Fitting a Minibinder to a Fimbrial Protein

A phenylalanine near the end of the target chain offers an aromatic ring on a strand it shares with an arginine and an aspartate. The target is a fimbrial protein from Erwiniaceae, possibly a single domain of it, and our binder has 63 residues. Every structure and outcome here comes from computed models of the interface, not from measurement.

The target: MGRGNMSLRKWICYSLFYIAGGTAQADEVKYSTPGEVMVKGEIIEAPCEIVYQDREQWIEFGQITAQEIISGSGNNLTHYFHIQLTGCSLQSQIYPGVFYRSAKVIFNSDKVREGNDLIGITGDAKGFGIRLSDRDGKRLRLGEPTSEFSLSEGVNTLYFKATIVPLNNNIISGEFYATVRFFMDYL

The starting binder: MTFLLRLEIEDGNDLYELEVQIIISKDGKTITFHPYLLKITREDGKENWELIDKNEYIIILEL

A model of the two together, with the target as the first chain:
Amino acid sequence: MGRGNMSLRKWICYSLFYIAGGTAQADEVKYSTPGEVMVKGEIIEAPCEIVYQDREQWIEFGQITAQEIISGSGNNLTHYFHIQLTGCSLQSQIYPGVFYRSAKVIFNSDKVREGNDLIGITGDAKGFGIRLSDRDGKRLRLGEPTSEFSLSEGVNTLYFKATIVPLNNNIISGEFYATVRFFMDYL
Amino acid sequence: MTFLLRLEIEDGNDLYELEVQIIISKDGKTITFHPYLLKITREDGKENWELIDKNEYIIILEL
Repeated sequence: MGRGNMSLRKWICYSLFYIAGGTAQADEVKYSTPGEVMVKGEIIEAPCEIVYQDREQWIEFGQITAQEIISGSGNNLTHYFHIQLTGCSLQSQIYPGVFYRSAKVIFNSDKVREGNDLIGITGDAKGFGIRLSDRDGKRLRLGEPTSEFSLSEGVNTLYFKATIVPLNNNIISGEFYATVRFFMDYL
Repeated sequence: MTFLLRLEIEDGNDLYELEVQIIISKDGKTITFHPYLLKITREDGKENWELIDKNEYIIILEL
């Protein structure tokens, strides 16, 4: 952990200087050497700052019975979470005449079920997955952008739900967790 | 002023995905970095994610 983190911190600094010195898109710069490490990427302007603590969230669903999951009638089957954006300044500082007006979110997980409709769980519990939806209940597909969230100057909060959904009738209760990450697209 | 740096790094069978939120203070004297570094390993069609770094780094510039 310590050695890898220290090496990567220096690597991040070098990458920033290298990209800043370029005149074009960062994703066209590739290096390949013996013992090959391949790097590609991009740097984009963001009109907002993502509250750093919102990058990874832990959601506790509490005690939920198999019958509650199967029936869909438990009070703890849905949990709300959000992504907070601060310091939003919609006029581009780099591109004259460009204004940002909305954001989209792309959620992903290392485990997906039902053709990207559900997030898979890890742990002792089995037989269910987690569905993401927006505040209005629109279901979100993993790896695909959400609908647009209109942005205002200053602070913007994007609201979501995580809902336990059965995969079959063979629910095994127990401890579980799921991993979710997201990217922001600004338009 | 904020930027997002996104990198994909391939090292043998290992894939790393890095996103860095880079925040330059209004007075230009401070740069804050918020990395999210993920190691992705793939075996027999399964992905495994390992969070390597999620910290805050601040550089103070004397200009």

That ring is the target's Phe183. At the start, the binder's first strand pairs with the target's backbone from Met38 to Ala46, while its other strands reach Tyr52, Arg55 and Arg181. Each round swaps binder residues in the working design, the best so far, and is judged against it.

We begin with F3K, R6N, Q21W and H34I, which together are predicted to be very damaging. No reliable pose emerges, so we can only reason from the old contacts. Phe3 lies against the target's Ile43 and Ile94, Arg6 forms a salt bridge with its Glu42, Gln21 meets its Ile50, and His34 rests on its Tyr52. Any of these changes could matter.

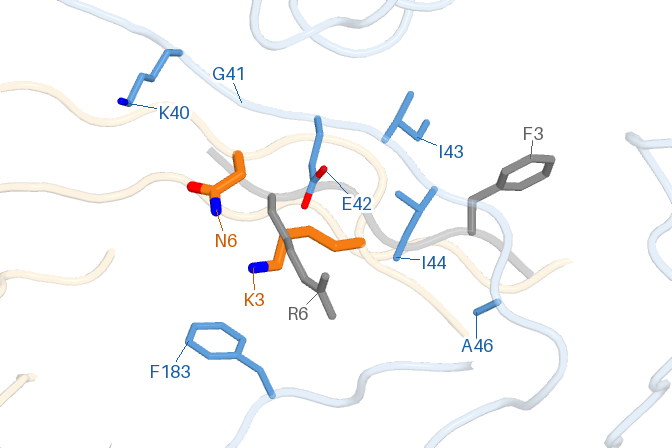
R6N and F3K laid onto the earlier pose near target Glu42 and Ile43, with old side chains gray, new ones orange and target residues blue. Throughout, dashed lines are the polar contacts of just the one model drawn; the discussion ignores those that don't recur across predictions.

Next, Q21K alone gives a far poorer predicted binder, with no trustworthy placement. Gln21 touches the target's Glu49 and Ile50 and hydrogen-bonds to the Ile50 backbone. Lysine might seem attractive beside a glutamate, but the fit probably depends on the shorter, neutral amide.

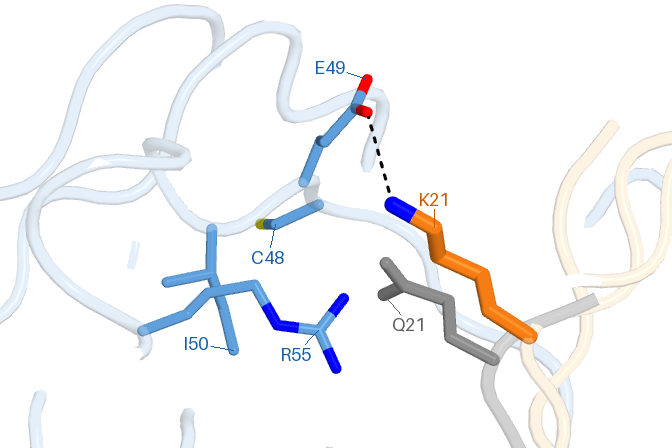
Q21K beside target Glu49 and Ile50.

H34Y is predicted to be harmful. Like histidine, the tyrosine rests on the target's Tyr52, and it adds contact and a backbone hydrogen bond with Arg55. Elsewhere, binder Leu5 gains target Ile43, but binder Glu19 loses its salt bridge to Arg55 and binder Asn55 its hydrogen bond to Tyr52. The larger ring seems to cost its neighbours more than it brings.

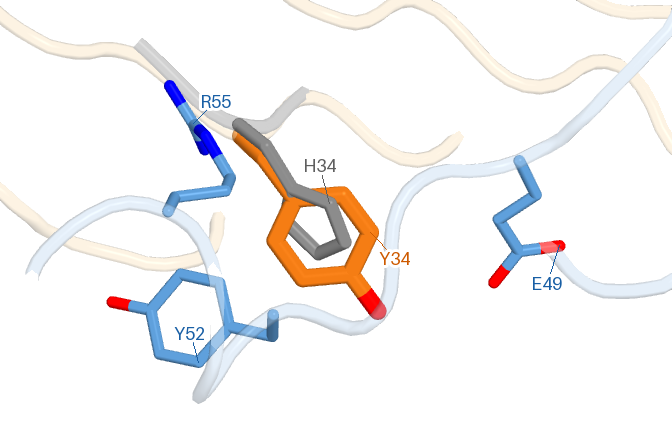
H34Y with target Tyr52 and Arg55.

At the same position, H34A is predicted to be severely damaging, and the complex no longer models convincingly. Alanine has no ring to lay against the target's Tyr52. Taken with the tyrosine result, this suggests that a compact ring suits the spot.

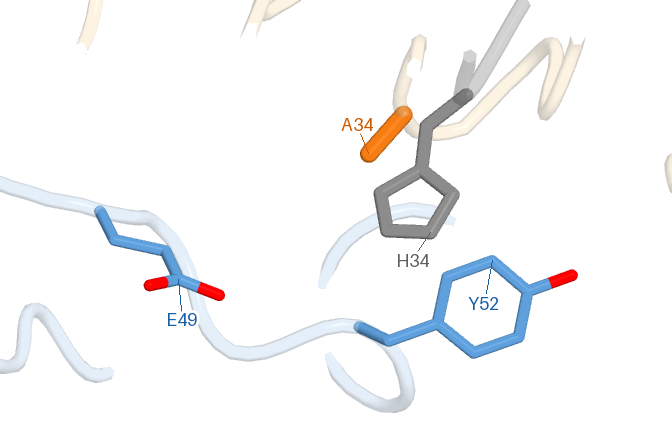
H34A near target Glu49 and Tyr52.

Round five combines E8G, I9L, E17K and D53S, and the result is a better predicted binder. Gly8 gives up glutamate's side-chain contact with the target's Lys40 but keeps the backbone pairing. Position 9 moves from the target's Trp11 and Val39 to its Val37. Position 17 trades a salt bridge with target Arg181 for lysine lying against Phe183, where its hydrocarbon stem can cover the ring. Asp53 only grazes the target, and serine makes no lasting contact.

The pose also shifts. Binder Tyr36 and Leu38 join in on Phe183, and Tyr36 hydrogen-bonds to the target's Phe182 backbone. Burying more aromatic surface may explain the gain, though no single swap can take credit. All four enter the working design.

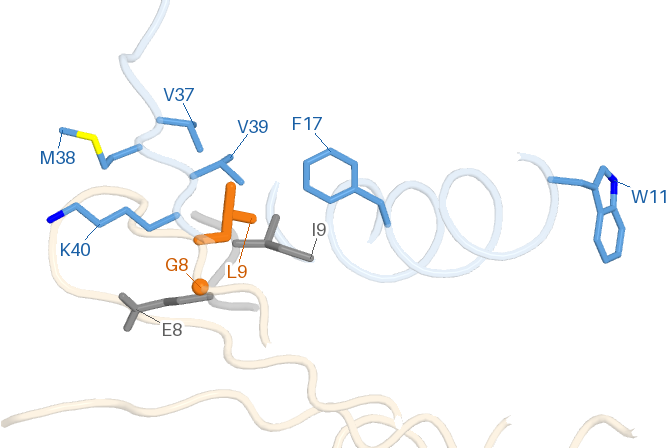
I9L and E8G along target Val37, Met38, Val39 and Lys40.

With R6D, predicted binding is much poorer, and no dependable pose remains. Arg6 now bridges the target's Glu42 and Asp185 and hydrogen-bonds to its Met184 backbone. Aspartate is short and puts a negative charge between two acids, so lost reach and repulsion are both likely.

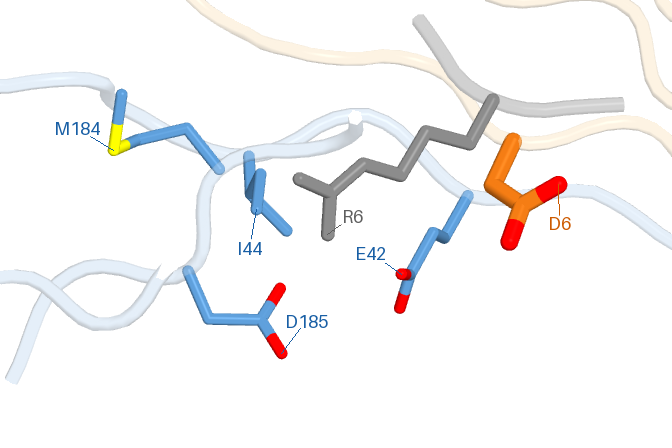
R6D laid onto the earlier pose, with target Glu42, Met184 and Asp185.

The set G8E, E19D, W49Y and E56K is predicted to be highly harmful, leaving the binder's position uncertain. Trp49 lies against the target's Ile106 to Asn108 and Arg181 to Phe183, a broad patch that tyrosine may not cover. Shortening Glu19 could break its bridge to target Arg55. The other swaps restore the original Glu8 and reverse a charge beside target Tyr52, and we cannot separate the effects.

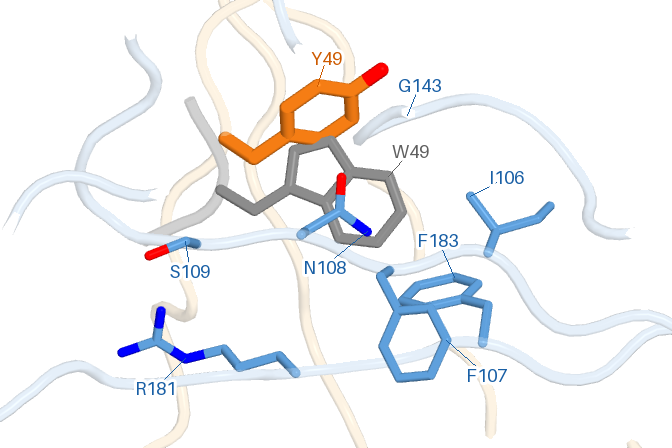
W49Y among target Ile106, Asn108, Arg181 and Phe183.

L4Y, on its own, makes a much poorer predicted binder, without a credible pose. Leu4 pairs with the backbone of the target's Ile44 and tucks against Ile44 and Ala46. A long ring with a polar tip probably fits this small hydrophobic spot badly.

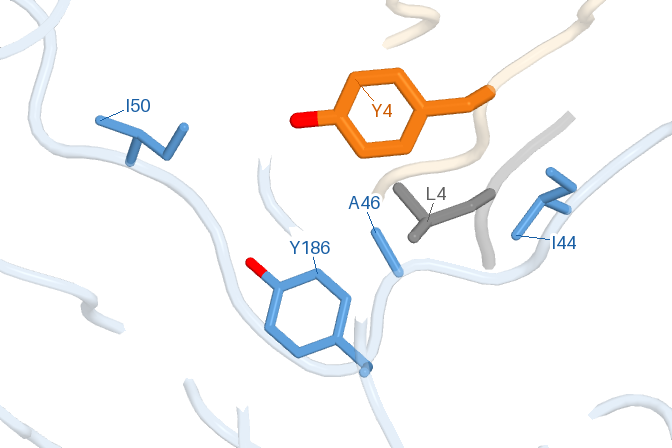
L4Y near target Ile44, Ala46 and Tyr186.

N48W is predicted to be advantageous. Asparagine touches the target's Asp110 and hydrogen-bonds to its Val112 backbone; tryptophan gives up that bond and lies against both residues. Its broad face plausibly shields the valine from water. Binder Glu47 also gains a backbone hydrogen bond with target Asn116, while binder Arg6 loses Glu42 but keeps Asp185. Trp48 joins the working design.

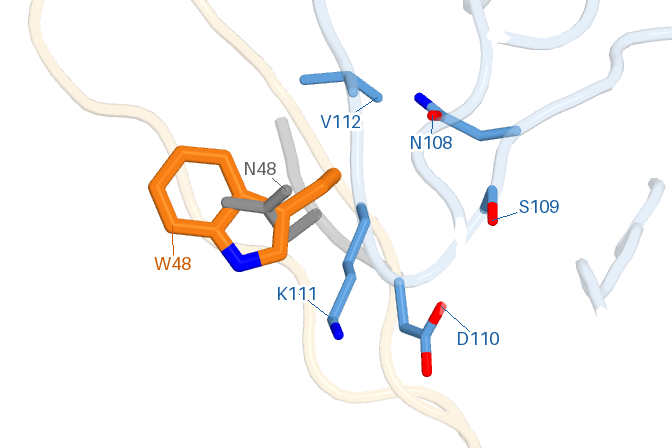
N48W beside target Asp110 and Val112.

Round ten tries L9I, K17E, L38Y and W49Y, a combination predicted to be very harmful. The first two restore starting residues, and three of the four alter side chains on the target's Phe183. Disturbing that cluster is a reasonable suspect, but with no settled pose it remains a guess.

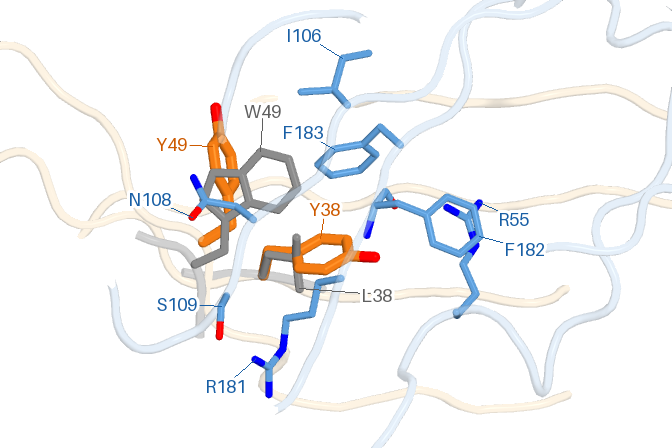
W49Y and L38Y laid onto the earlier pose around target Arg181 and Phe183.

For E10I, the prediction is heavy damage, with no clear binding arrangement. Glu10 contributes only a backbone hydrogen bond to the target's Met38, which isoleucine could also make. The contacts do not explain this result.

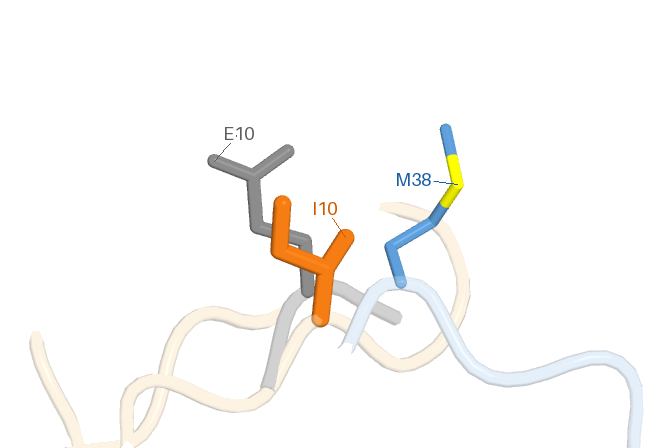
E10I laid onto the earlier pose beside target Met38.

E10P likewise yields a far poorer predicted binder that cannot be placed reliably. Proline lacks a backbone NH and could disrupt pairing with the target's Met38. That cannot explain isoleucine, though, so the glutamate itself may matter in a way we cannot see.

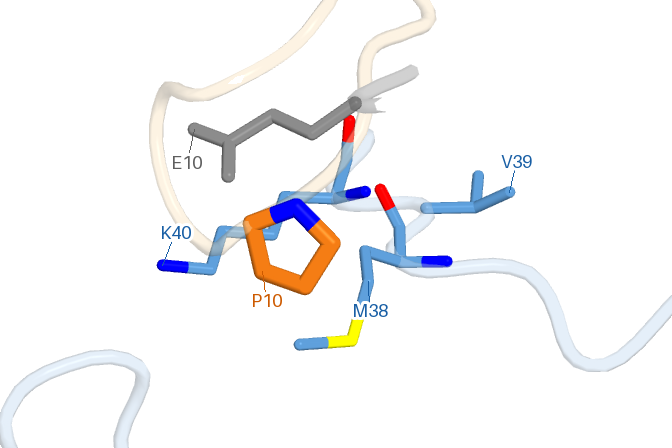
E10P alongside target Met38, Val39 and Lys40.

Together, K17V, Q21L, W49A and N55F are predicted to be strongly damaging, and the pose becomes unreliable. Alanine removes the large ring at position 49, valine shortens the reach toward the target's Phe183, and leucine cannot make glutamine's hydrogen bond to its Ile50. Binder Asn55 meets target Tyr52 through a backbone hydrogen bond, so the effect there is harder to guess.

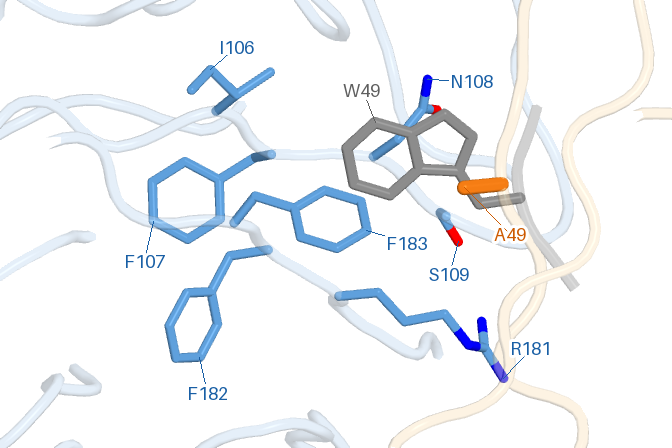
W49A laid onto the earlier pose, with target Ile106, Arg181 and Phe183.

R6Q, Y36F, E47D and L51T produce a much poorer predicted binder, again lacking a firm pose. Modest as they look, they remove the charge facing the target's Asp185 and a hydroxyl that probably bonds to its backbone. They also shorten the side chains near its Asn108 and Asn116, and against its Glu56 and Arg181. The losses may add up.

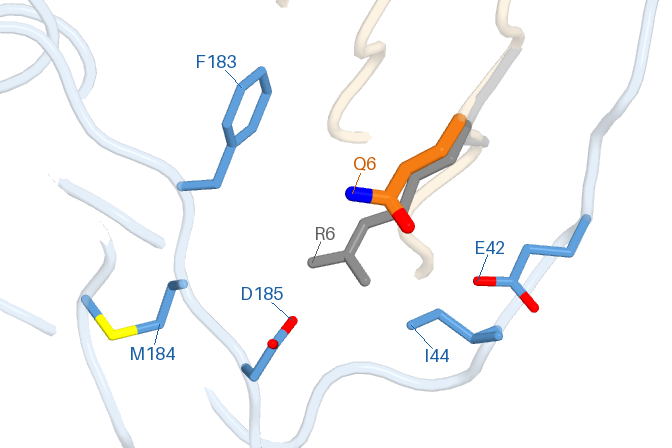
R6Q laid onto the earlier pose near target Glu42, Met184 and Asp185.

Then come L4K, R6H, Y36R and E50Q, predicted to be severely harmful, with no convincing complex. Lysine brings charge to the target's Ile44, histidine lacks arginine's reach toward its Asp185, and the new Arg36 could be repelled by its Arg55. Glu50 has only a glancing contact, but none of these swaps is isolated.

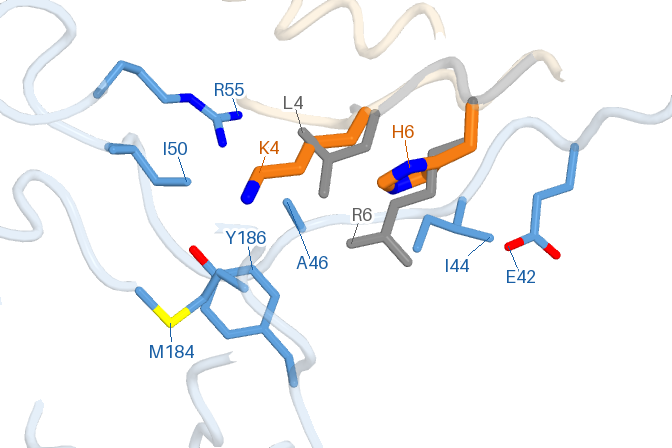
R6H and L4K laid onto the earlier pose, with target Glu42, Ile44 and Ala46.

M1K, L4A, E19D and W48Y give a far poorer predicted binder whose placement is unresolved. Met1 touches the target's Gln93, and lysine adds charge there. The other three shrink side chains that meet the target's Ile44, Arg55 and Val112, which may leave the interface too loose.

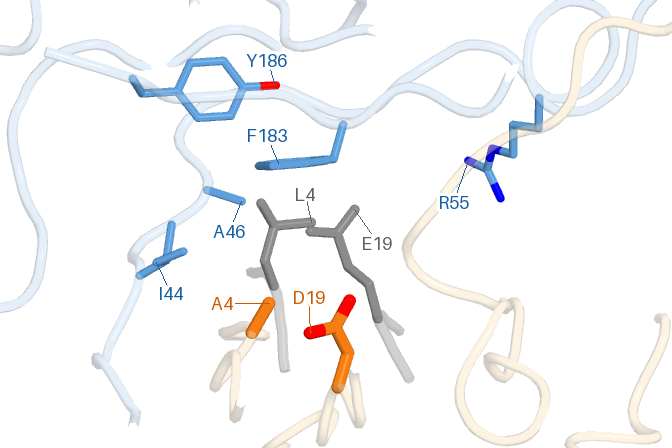
L4A and E19D with target Ile44, Ala46, Arg55 and Phe183.

The group M1I, L4I, E10Q and E47F is predicted to be very damaging, with no pose we can trust. Isoleucine branches closer to the backbone than leucine, which could alter the fit against the target's Ile44. Glu10 and Glu47 engage the target through backbone hydrogen bonds, however, and the contacts point to no clear cause.

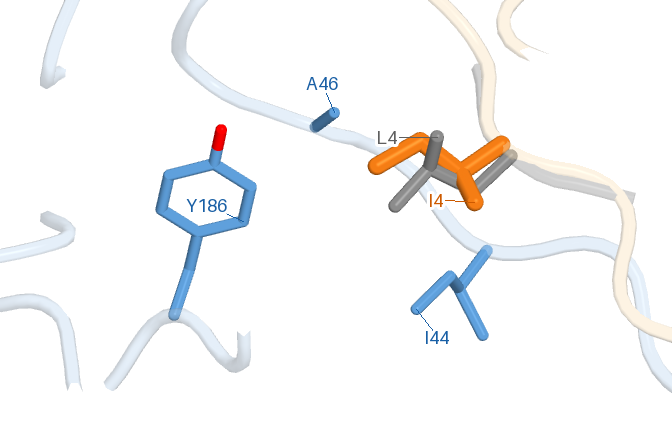
L4I laid onto the earlier pose beside target Ile44, Ala46 and Tyr186.

The best design overall is the one from round nine, carrying E8G, I9L, E17K, D53S and N48W. It is a far better predicted binder than the start, with a confidently modelled interface.

Its sequence: MTFLLRLGLEDGNDLYKLEVQIIISKDGKTITFHPYLLKITREDGKEWWELISKNEYIIILEL

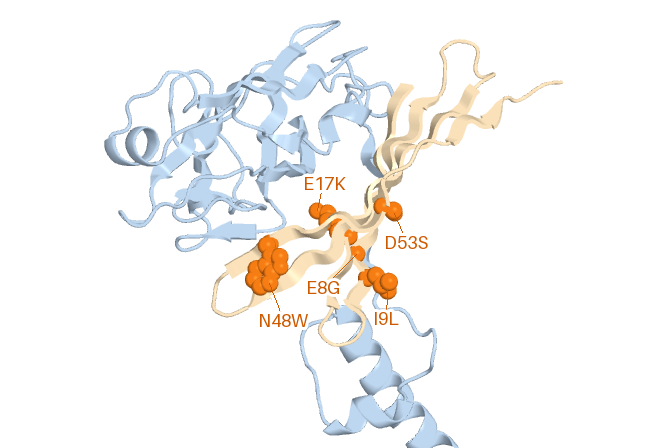
The final complex, with the target pale blue, the binder pale orange and side chains that differ from the start as orange spheres.

So what does this target want? The predictions favor a binder strand paired along the target's Met38 to Ala46, with a leucine-sized hydrophobe at binder position 4, a long positive side chain at 6 facing Asp185, and glutamate retained at 10. They favor a neutral amide at 21 for the target's Ile50 backbone, a compact ring at 34 against its Tyr52, and a broad aromatic at 48 over its Val112.

They also favor covering the target's Phe183, here with binder Lys17, Glu19, Tyr36, Leu38 and Trp49, although swaps at those positions come only in groups. What they disfavor is an acid at 6, lysine at 21, tyrosine at 4, isoleucine or proline at 10, and either enlarging or removing the ring at 34.